# Shaping a nanobody against a bacterial URI domain protein

Target, a putative bacterial endonuclease containing a URI domain: MWYVYILRSVDFPDQEYTGSTADLKQRFAAHNAGKSTHTAKFAPWDLLWYCAFPDKHKALEFETYLKSHSGRAFASKRLVQPKLDPGSPASRQIDSE

Starting nanobody: EVQLVESGGGVVQPGGSLRLSCAASGFTFSENVMYWYRQAAGIERELIAAIGPDGSTNYVDSVKGRFTISRDNSENTMYLQMNSLRAEDTGLYYCATLDVRNLLNSRLYWGQGTLVTVSS

In silico complex, binder last:
Amino acid sequence: MWYVYILRSVDFPDQEYTGSTADLKQRFAAHNAGKSTHTAKFAPWDLLWYCAFPDKHKALEFETYLKSHSGRAFASKRLVQPKLDPGSPASRQIDSE
Amino acid sequence: EVQLVESGGGVVQPGGSLRLSCAASGFTFSENVMYWYRQAAGIERELIAAIGPDGSTNYVDSVKGRFTISRDNSENTMYLQMNSLRAEDTGLYYCATLDVRNLLNSRLYWGQGTLVTVSS
Repeated sequence: MWYVYILRSVDFPDQEYTGSTADLKQRFAAHNAGKSTHTAKFAPWDLLWYCAFPDKHKALEFETYLKSHSGRAFASKRLVQPKLDPGSPASRQIDSE
Repeated sequence: EVQLVESGGGVVQPGGSLRLSCAASGFTFSENVMYWYRQAAGIERELIAAIGPDGSTNYVDSVKGRFTISRDNSENTMYLQMNSLRAEDTGLYYCATLDVRNLLNSRLYWGQGTLVTVSS
């Protein structure tokens, strides 16, 4: 099984990361330990969403789609909560900070 | 129930050293990523160091080379060795862990904090 997933930084809610992996639990722990230079700066990460593919190639194609302009729009509307969650204090104020 | 208790804070002169401890219970300590955060007055908490289950470490640039995070899984305790302390290191220091028991419902758990004051 291959997984495609979306992370959001706990401390920097504007920062999202999309990836794929054969071992989701291990990859999530690695991102949160700072073992990847792409994600270390914004740890810790919350796992917002994931899906599974039997086929690696299909997983990589979907990861590529989710990283595109239209894929990010799709994920924002259909897969994940907006970064301006109702519980976020001053989140509209923060959008220009 | 997850519990995190920090200790070792105090008053120290610039250039001095302190060692913070975080005693953990209520989860499988050896399998979790552990964090140190700090909070200066009037500022949001900031992550300063992380240590993974395998002992791998990461630091923010402002503390790299001065602070060392470590863990003792047999005592369920994490440490932060702080050397070459500066006035800007003053603040409340929190330990934290990410509860990953439910991947999609993970949450960050916090201790109460220990105060570090670097006064000149």

The site on the target includes a helical face from Lys25 to Ala33, the loop after it, a strand from Trp45 to Tyr50, and nearby Val10 and Asp11. The binder meets it with its three variable loops, CDR1 to CDR3, and some framework. Numbering runs sequentially along each chain, and every change is to the binder. All structures and outcomes here are computed rather than measured, so real binding may differ.

## The loops and the target's strand

Variant 1 changes Gly52 to Ala in CDR2, and Leu104 to Ile and Ser106 to Tyr in CDR3. Gly52 grazes target Ala33, Leu104 rests on target Leu47, Trp49 and Tyr50, and Ser106 hydrogen-bonds to target Asp46. Could these changes cost the binder some of its grip?

Prediction: Yes, the modelled grip loosens greatly, and the start remains the running best. No reliable pose emerges. Added bulk at 52 or 106 may be responsible, but the changes cannot be separated.

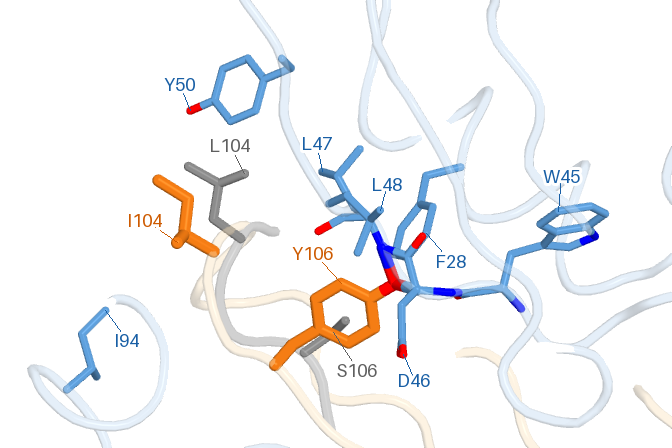
Ser106 to Tyr and Leu104 to Ile, with old side chains gray, new ones orange, and target residues including Phe28, Asp46 and Tyr50 blue. Here and below, any dashes link polar atoms that lie close in one sampled model; some don't hold up in repeat predictions, and the text doesn't count them.

Variant 2 changes Tyr35 to His, Ala50 to Val and Leu104 to Phe. In CDR1, Tyr35 hydrogen-bonds to the backbone and side chain of target Asn32 and leans on target Pro44. Ala50 in CDR2 brushes target Asn32 and Ala33, while Leu104 covers the strand. True or false: this variant binds less well than the running best.

Prediction: True, it is expected to bind far less well. The complex is too uncertain to read, though histidine may be too short to make tyrosine's bonds.

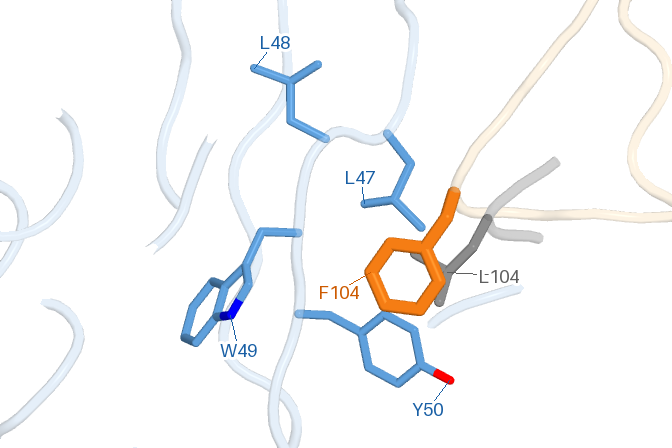
Leu104 to Phe, beside target Leu47, Trp49 and Tyr50.

Variant 3 changes Asn58 to Arg, Leu104 to Phe and Asn105 to Gly. Asn58 in CDR2 lies against target Gly34, Leu104 sits on the strand, and Asn105 has no lasting contact. Would swapping the running best for this variant improve our hit?

Prediction: No, it is a predicted setback. Arg58 reaches target Ala40 and Lys41, hydrogen-bonding to the Ala40 backbone, and Phe104 keeps leucine's partners. These contacts do not explain the loss.

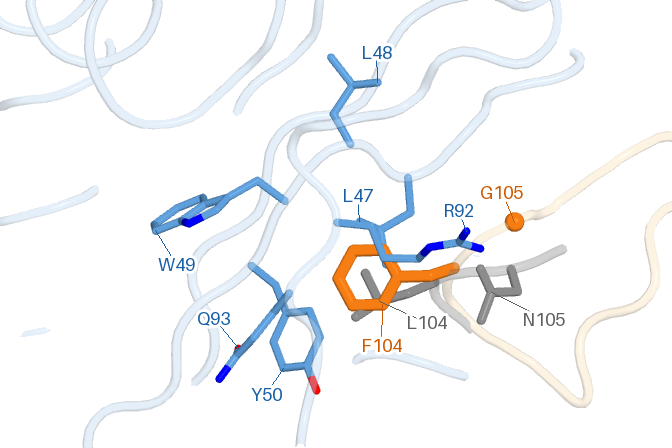
Leu104 to Phe and Asn105 to Gly, with target Leu47, Trp49, Tyr50 and Arg92.

Variant 4 changes Arg101 to Leu, Asn102 to Arg and Leu104 to Ile, all in CDR3. Of the old residues, only Leu104 steadily touches the target, along its strand. Hypothetically, would this make binding worse or better?

Prediction: Better, as computed, and all three changes carry forward. Ile104 keeps the strand contacts, Leu101 grazes target Lys25, and Arg102 has no steady partner. Binder Val100 gains target Ala29 and Asn32, and Leu103 gains target Lys25, although Leu98 leaves target Phe28. The loop may sit better against the helix, but no single change can be credited.

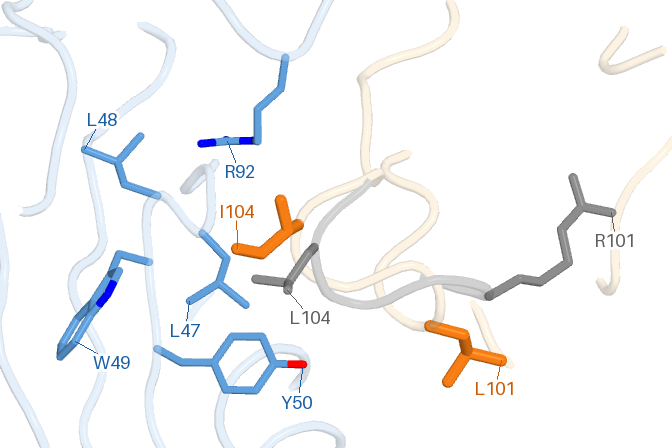
Leu104 to Ile and Arg101 to Leu, with target Leu47, Trp49 and Tyr50.

## Around target Asn32 and Pro44

Variant 5 changes only Tyr35 to Ile, replacing the ring that meets target Pro44 and the hydroxyl that bonds to target Asn32. Could this cost the binder some of its grip?

Prediction: Yes, the expected grip loosens sharply, and the binder cannot be placed with confidence. Short, nonpolar isoleucine probably lacks both the reach and the chemistry this spot needs.

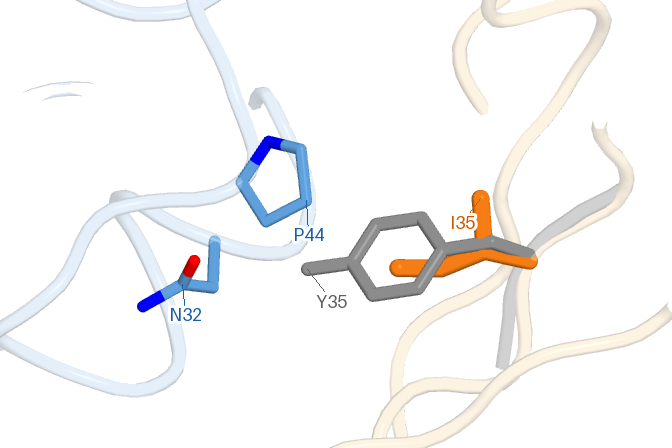
Tyr35 to Ile, laid onto the earlier design's pose, with target Asn32 and Pro44.

Variant 6 changes Tyr35 to Phe, again at target Asn32 and Pro44, and Ser56 to Asp, where the CDR2 serine touches target Lys35. True or false: the binder no longer binds as well as the running best.

Prediction: True, it is predicted to bind less well. Phe35 touches both partners but makes no hydrogen bonds, while Asp56 adds a salt bridge to target Lys35. Elsewhere, binder Pro53 gains target Ala29, but Tyr37 and Val100 lose packing against target Asp11 and Asn32 respectively. The missing hydroxyl plausibly outweighs the new charge pair.

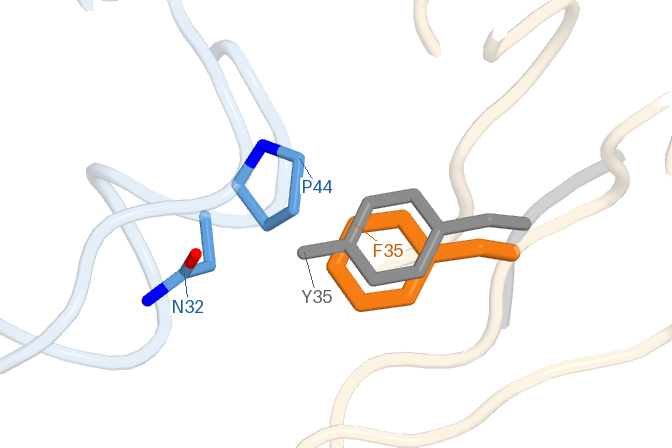
Tyr35 to Phe, beside target Asn32 and Pro44.

Variant 7 changes Leu98 to Lys and Leu108 to Met, at opposite ends of CDR3. Leu98 now touches target Asn32, and Leu108 lies on target Val10 and Pro44. Would adopting this variant improve our hit?

Prediction: Yes, a computed improvement, and it becomes the running best. Met108 keeps the same partners. Lys98 retains target Asn32, touches target Trp45 and hydrogen-bonds to its backbone, and forms a salt bridge with target Asp46. Lysine likely fits because its hydrocarbon stem still packs while its charged tip reaches oxygens on the strand.

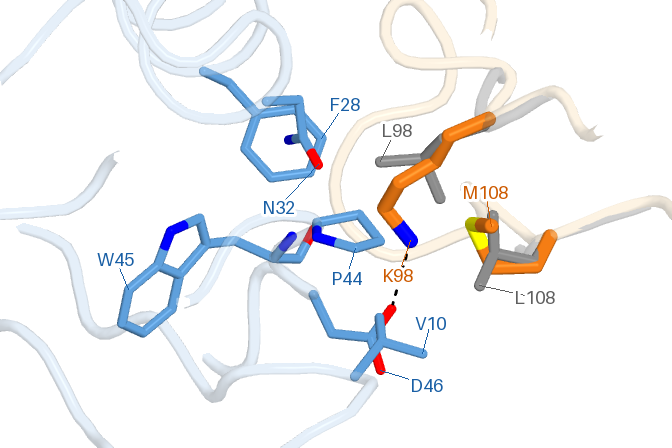
Leu98 to Lys and Leu108 to Met, with target Val10, Asn32, Pro44, Trp45 and Asp46.

## Along the target's helix

Variant 8 changes Asn58 to Ile, where the asparagine rests against target Gly34, just past the helix. Hypothetically, would binding get worse or better?

Prediction: Far worse, as modelled. Ile58 still touches target Gly34, while binder Lys98 trades packing against target Asn32 for Asp46, and Ser106 loses a contact with target Phe28. A branched, oily side chain may suit this backbone surface poorly, though the contacts hardly explain so large a drop.

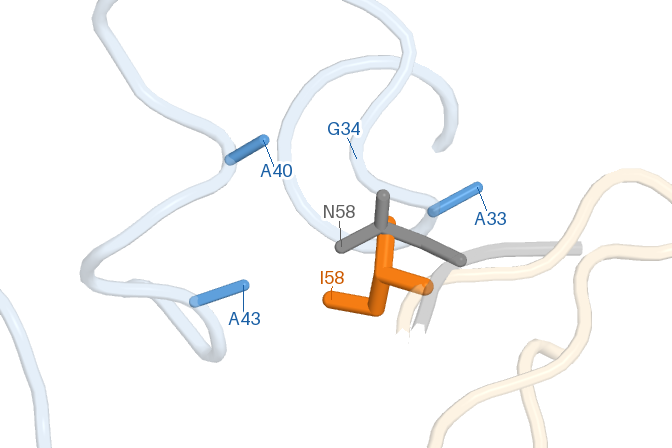
Asn58 to Ile, near target Ala33, Gly34, Ala40 and Ala43.

Variant 9 changes Tyr35 to Phe, Asn58 to Ser and Leu103 to Phe. Tyr35 bonds to target Asn32, Asn58 meets target Gly34, and Leu103 in CDR3 nestles among target Leu24, Lys25, Phe28 and Leu47. Could these changes weaken the grip?

Prediction: Yes, the predicted grip is much looser. Ser58 adds a hydrogen bond to the backbone of target Ala33, but Phe35 loses tyrosine's bonds, Phe103 misses target Leu24, and binder Ile104 leaves target Tyr50. Lost bonding and poorer packing may both contribute.

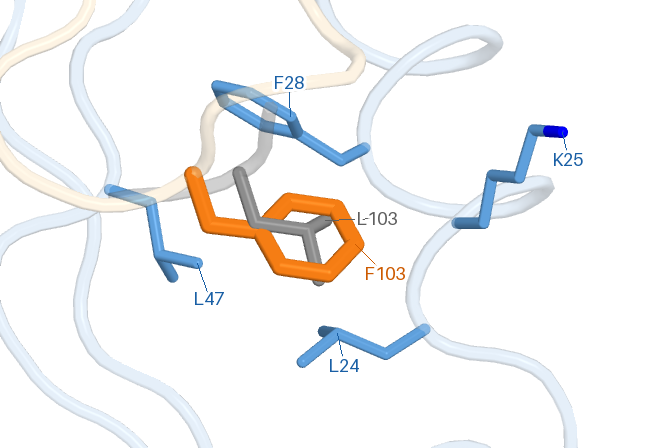
Leu103 to Phe, with target Leu24, Lys25, Phe28 and Leu47.

Variant 10 changes Leu103 to Glu alone, in that same patch between the target's helix and strand. True or false: the binder now falls short of the running best.

Prediction: True, computed binding is far weaker. Glu103 holds no steady contact, and other contacts rearrange, with binder Glu31 forming a salt bridge to target Lys25. Despite that lysine, the patch is mostly hydrophobic, and burying a carboxylate there is probably too costly.

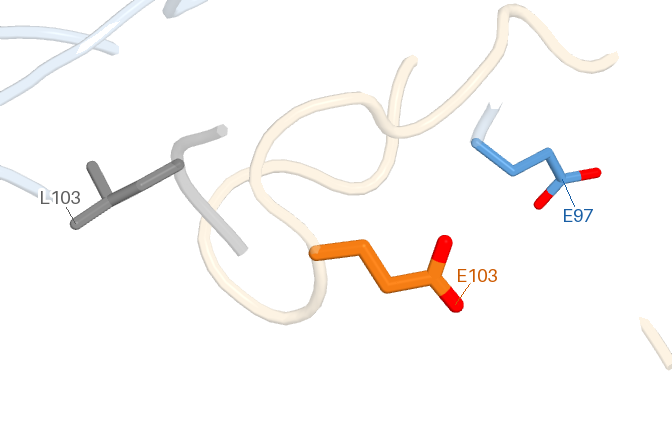
Leu103 to Glu, with the old binder laid onto the new pose and target Glu97 drawn.

Variant 11 changes Asn58 to Arg, Leu101 to Ile and Leu103 to Ile. Asn58 meets target Gly34, Leu101 brushes target Lys25, and Leu103 fills the hydrophobic patch. Would trading the running best for this variant improve our hit?

Prediction: No, a large setback is expected. Arg58 again bonds to the backbone of target Ala40, and both new isoleucines keep their predecessors' partners, but binder Ile104 loses target Leu47. Branching near the backbone may disturb CDR3, or Arg58 may be at fault, since both variants carrying it lose ground.

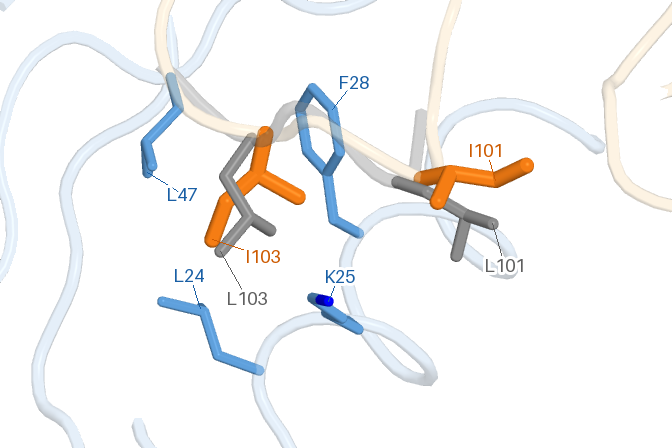
Leu103 to Ile and Leu101 to Ile, with target Leu24, Lys25, Phe28 and Leu47.

Variant 12 changes Gly52 to Ala, Lys98 to His and Leu103 to Tyr. Gly52 skims target Ala33, Lys98 bonds to target Trp45 and Asp46, and Leu103 occupies the patch around target Phe28. Hypothetically, would this make a worse binder or a better one?

Prediction: A much worse one is predicted, with no trustworthy pose. Histidine lacks lysine's reach and dependable charge, and the other changes add bulk, so any of them could contribute.

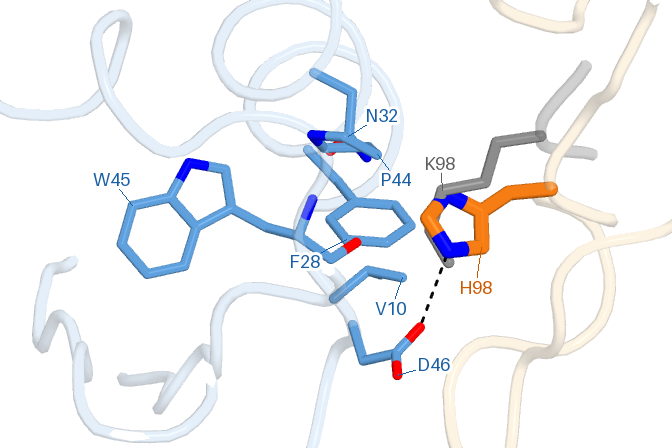
Lys98 to His, with target Phe28, Asn32, Trp45 and Asp46.

Variant 13 changes only Gly52 to Thr, where the glycine just reaches target Ala33. Could this cost the binder some grip?

Prediction: Yes, a great deal of its modelled grip. Thr52 presses against target Ala33, and binder Tyr35 loses its bond to the side chain of target Asn32. A side chain here may prop the surfaces apart, which would also fit both Ala52 variants.

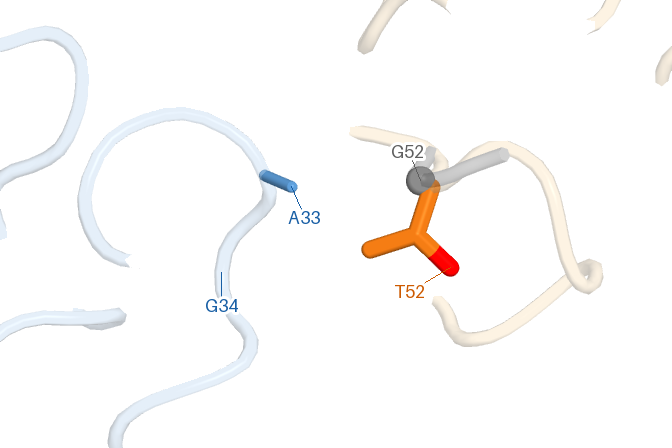
Gly52 to Thr, with the old binder laid onto the new pose, beside target Ala33 and Gly34.

## CDR3 near target Phe28, and the CDR2 turn

Variant 14 changes Ser106 to Gly. In the running best, this serine lies against target Phe28. True or false: the binder now binds less well.

Prediction: True, expected binding is weaker. Gly106 only grazes target Asp46, and binder Lys98 stops packing against target Asn32 and Trp45. Glycine's flexibility may unsettle the loop.

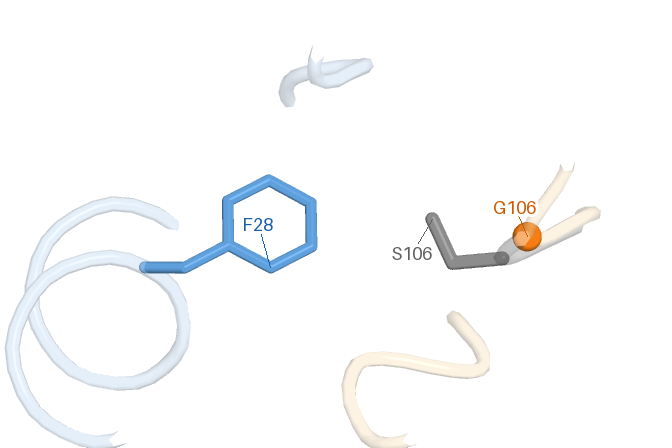
Ser106 to Gly, beside target Phe28.

Variant 15 changes Pro53 to Leu in CDR2, where the proline has no lasting contact with the target. Would swapping in this variant improve our hit?

Prediction: Yes, an improvement is predicted, and Leu53 joins the running best. It has no steady contact either, while binder Lys98 shifts its packing from target Trp45 to Phe28. The contacts offer no direct explanation; releasing proline's backbone constraint might help CDR2 settle.

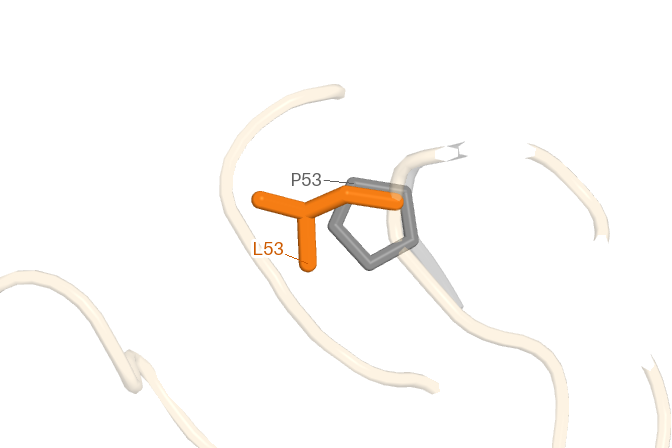
Pro53 to Leu, with no target residue close enough to be drawn.

Variant 16 changes Lys98 to Leu. The lysine touches target Phe28 and Asn32, bonds to the backbone of target Trp45, and pairs with target Asp46. Hypothetically, would binding be worse or better?

Prediction: Far worse, as computed. Leu98 keeps only target Asn32, and binder Val33 loses target Ala33. This change isolates position 98, supporting the inference that lysine's charged tip matters greatly.

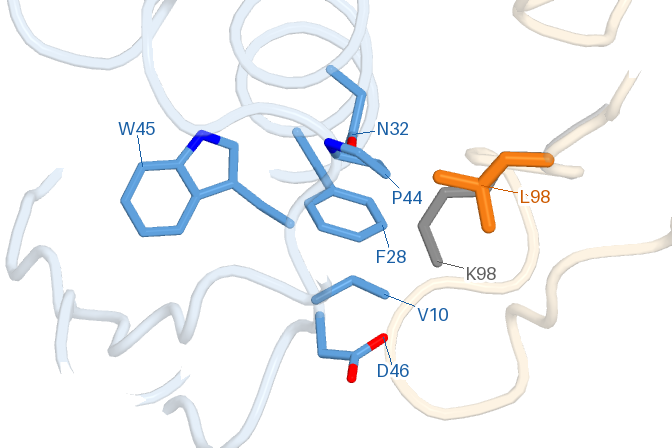
Lys98 to Leu, with target Phe28, Asn32, Trp45 and Asp46.

Variant 17 changes Asp54 to Glu in CDR2 and Lys98 to Thr. The old residues form salt bridges with target Lys35 and Asp46 respectively. Could the pair loosen the binder's grip?

Prediction: Yes, the expected grip is far weaker, and no dependable pose is found. Glutamate preserves its position's charge, whereas threonine is short and neutral, making position 98 the likelier cause.

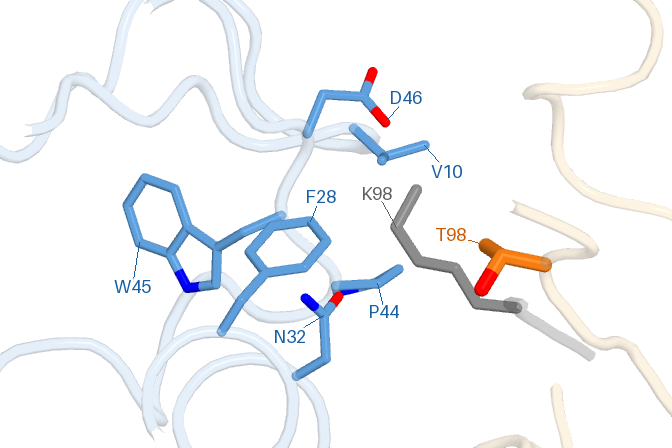
Lys98 to Thr, laid onto the earlier design's pose, with target Asn32, Trp45 and Asp46.

Variant 18 changes Ser106 to Asn, where the serine touches target Phe28. True or false: this variant binds less well than the running best.

Prediction: True, it is predicted to bind far less well. Asn106 still touches target Phe28, but binder Lys98 no longer does. Together with the tyrosine and glycine variants, this suggests that serine supports the loop without crowding it.

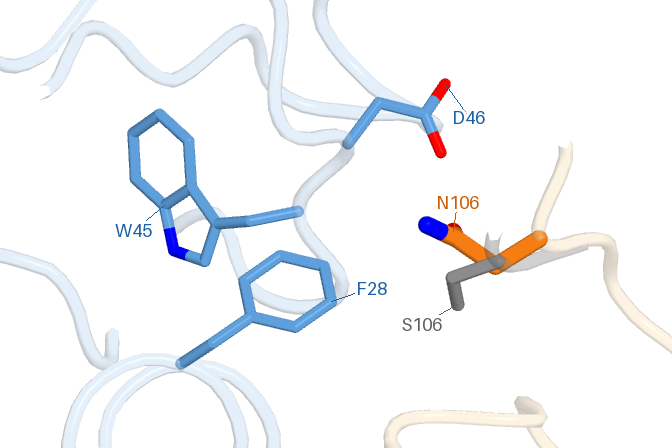
Ser106 to Asn, with target Phe28, Trp45 and Asp46.

## The whole interface

The overall best is variant 15, which has a confidently modelled interface and is predicted to bind far better than the start. It carries Pro53 to Leu, Leu98 to Lys, Arg101 to Leu, Asn102 to Arg, Leu104 to Ile and Leu108 to Met.

Final sequence: EVQLVESGGGVVQPGGSLRLSCAASGFTFSENVMYWYRQAAGIERELIAAIGLDGSTNYVDSVKGRFTISRDNSENTMYLQMNSLRAEDTGLYYCATKDVLRLINSRMYWGQGTLVTVSS

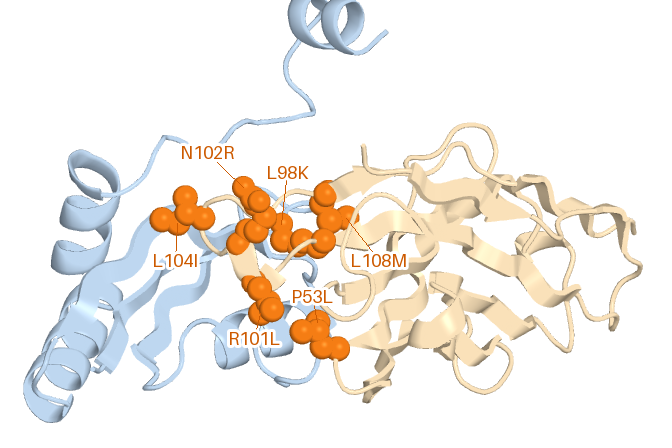
The final complex, with the target pale blue, the binder pale orange, and side chains that differ from the start as orange spheres.

The predictions favor a binder with three main anchors. Position 35 wants tyrosine, with its ring against target Pro44 and its hydroxyl bonded to target Asn32. Position 98 wants lysine, long and positive, to reach target Asp46 and the Trp45 backbone. Position 103 wants leucine in the hydrophobic patch around target Phe28, flanked by nonpolar Val100 on the helix and Ile104 on the strand. The favored design also keeps binder Tyr37 bonded to target Asp11 and binder Asp54 paired with target Lys35, though neither is tested alone.

Around these anchors, the predictions favor glycine at 52, leucine over proline at 53, asparagine at 58 and serine at 106. They argue against removing the hydroxyl at 35, shortening or neutralizing 98, placing an acid at 103, and adding bulk at 52 or 106.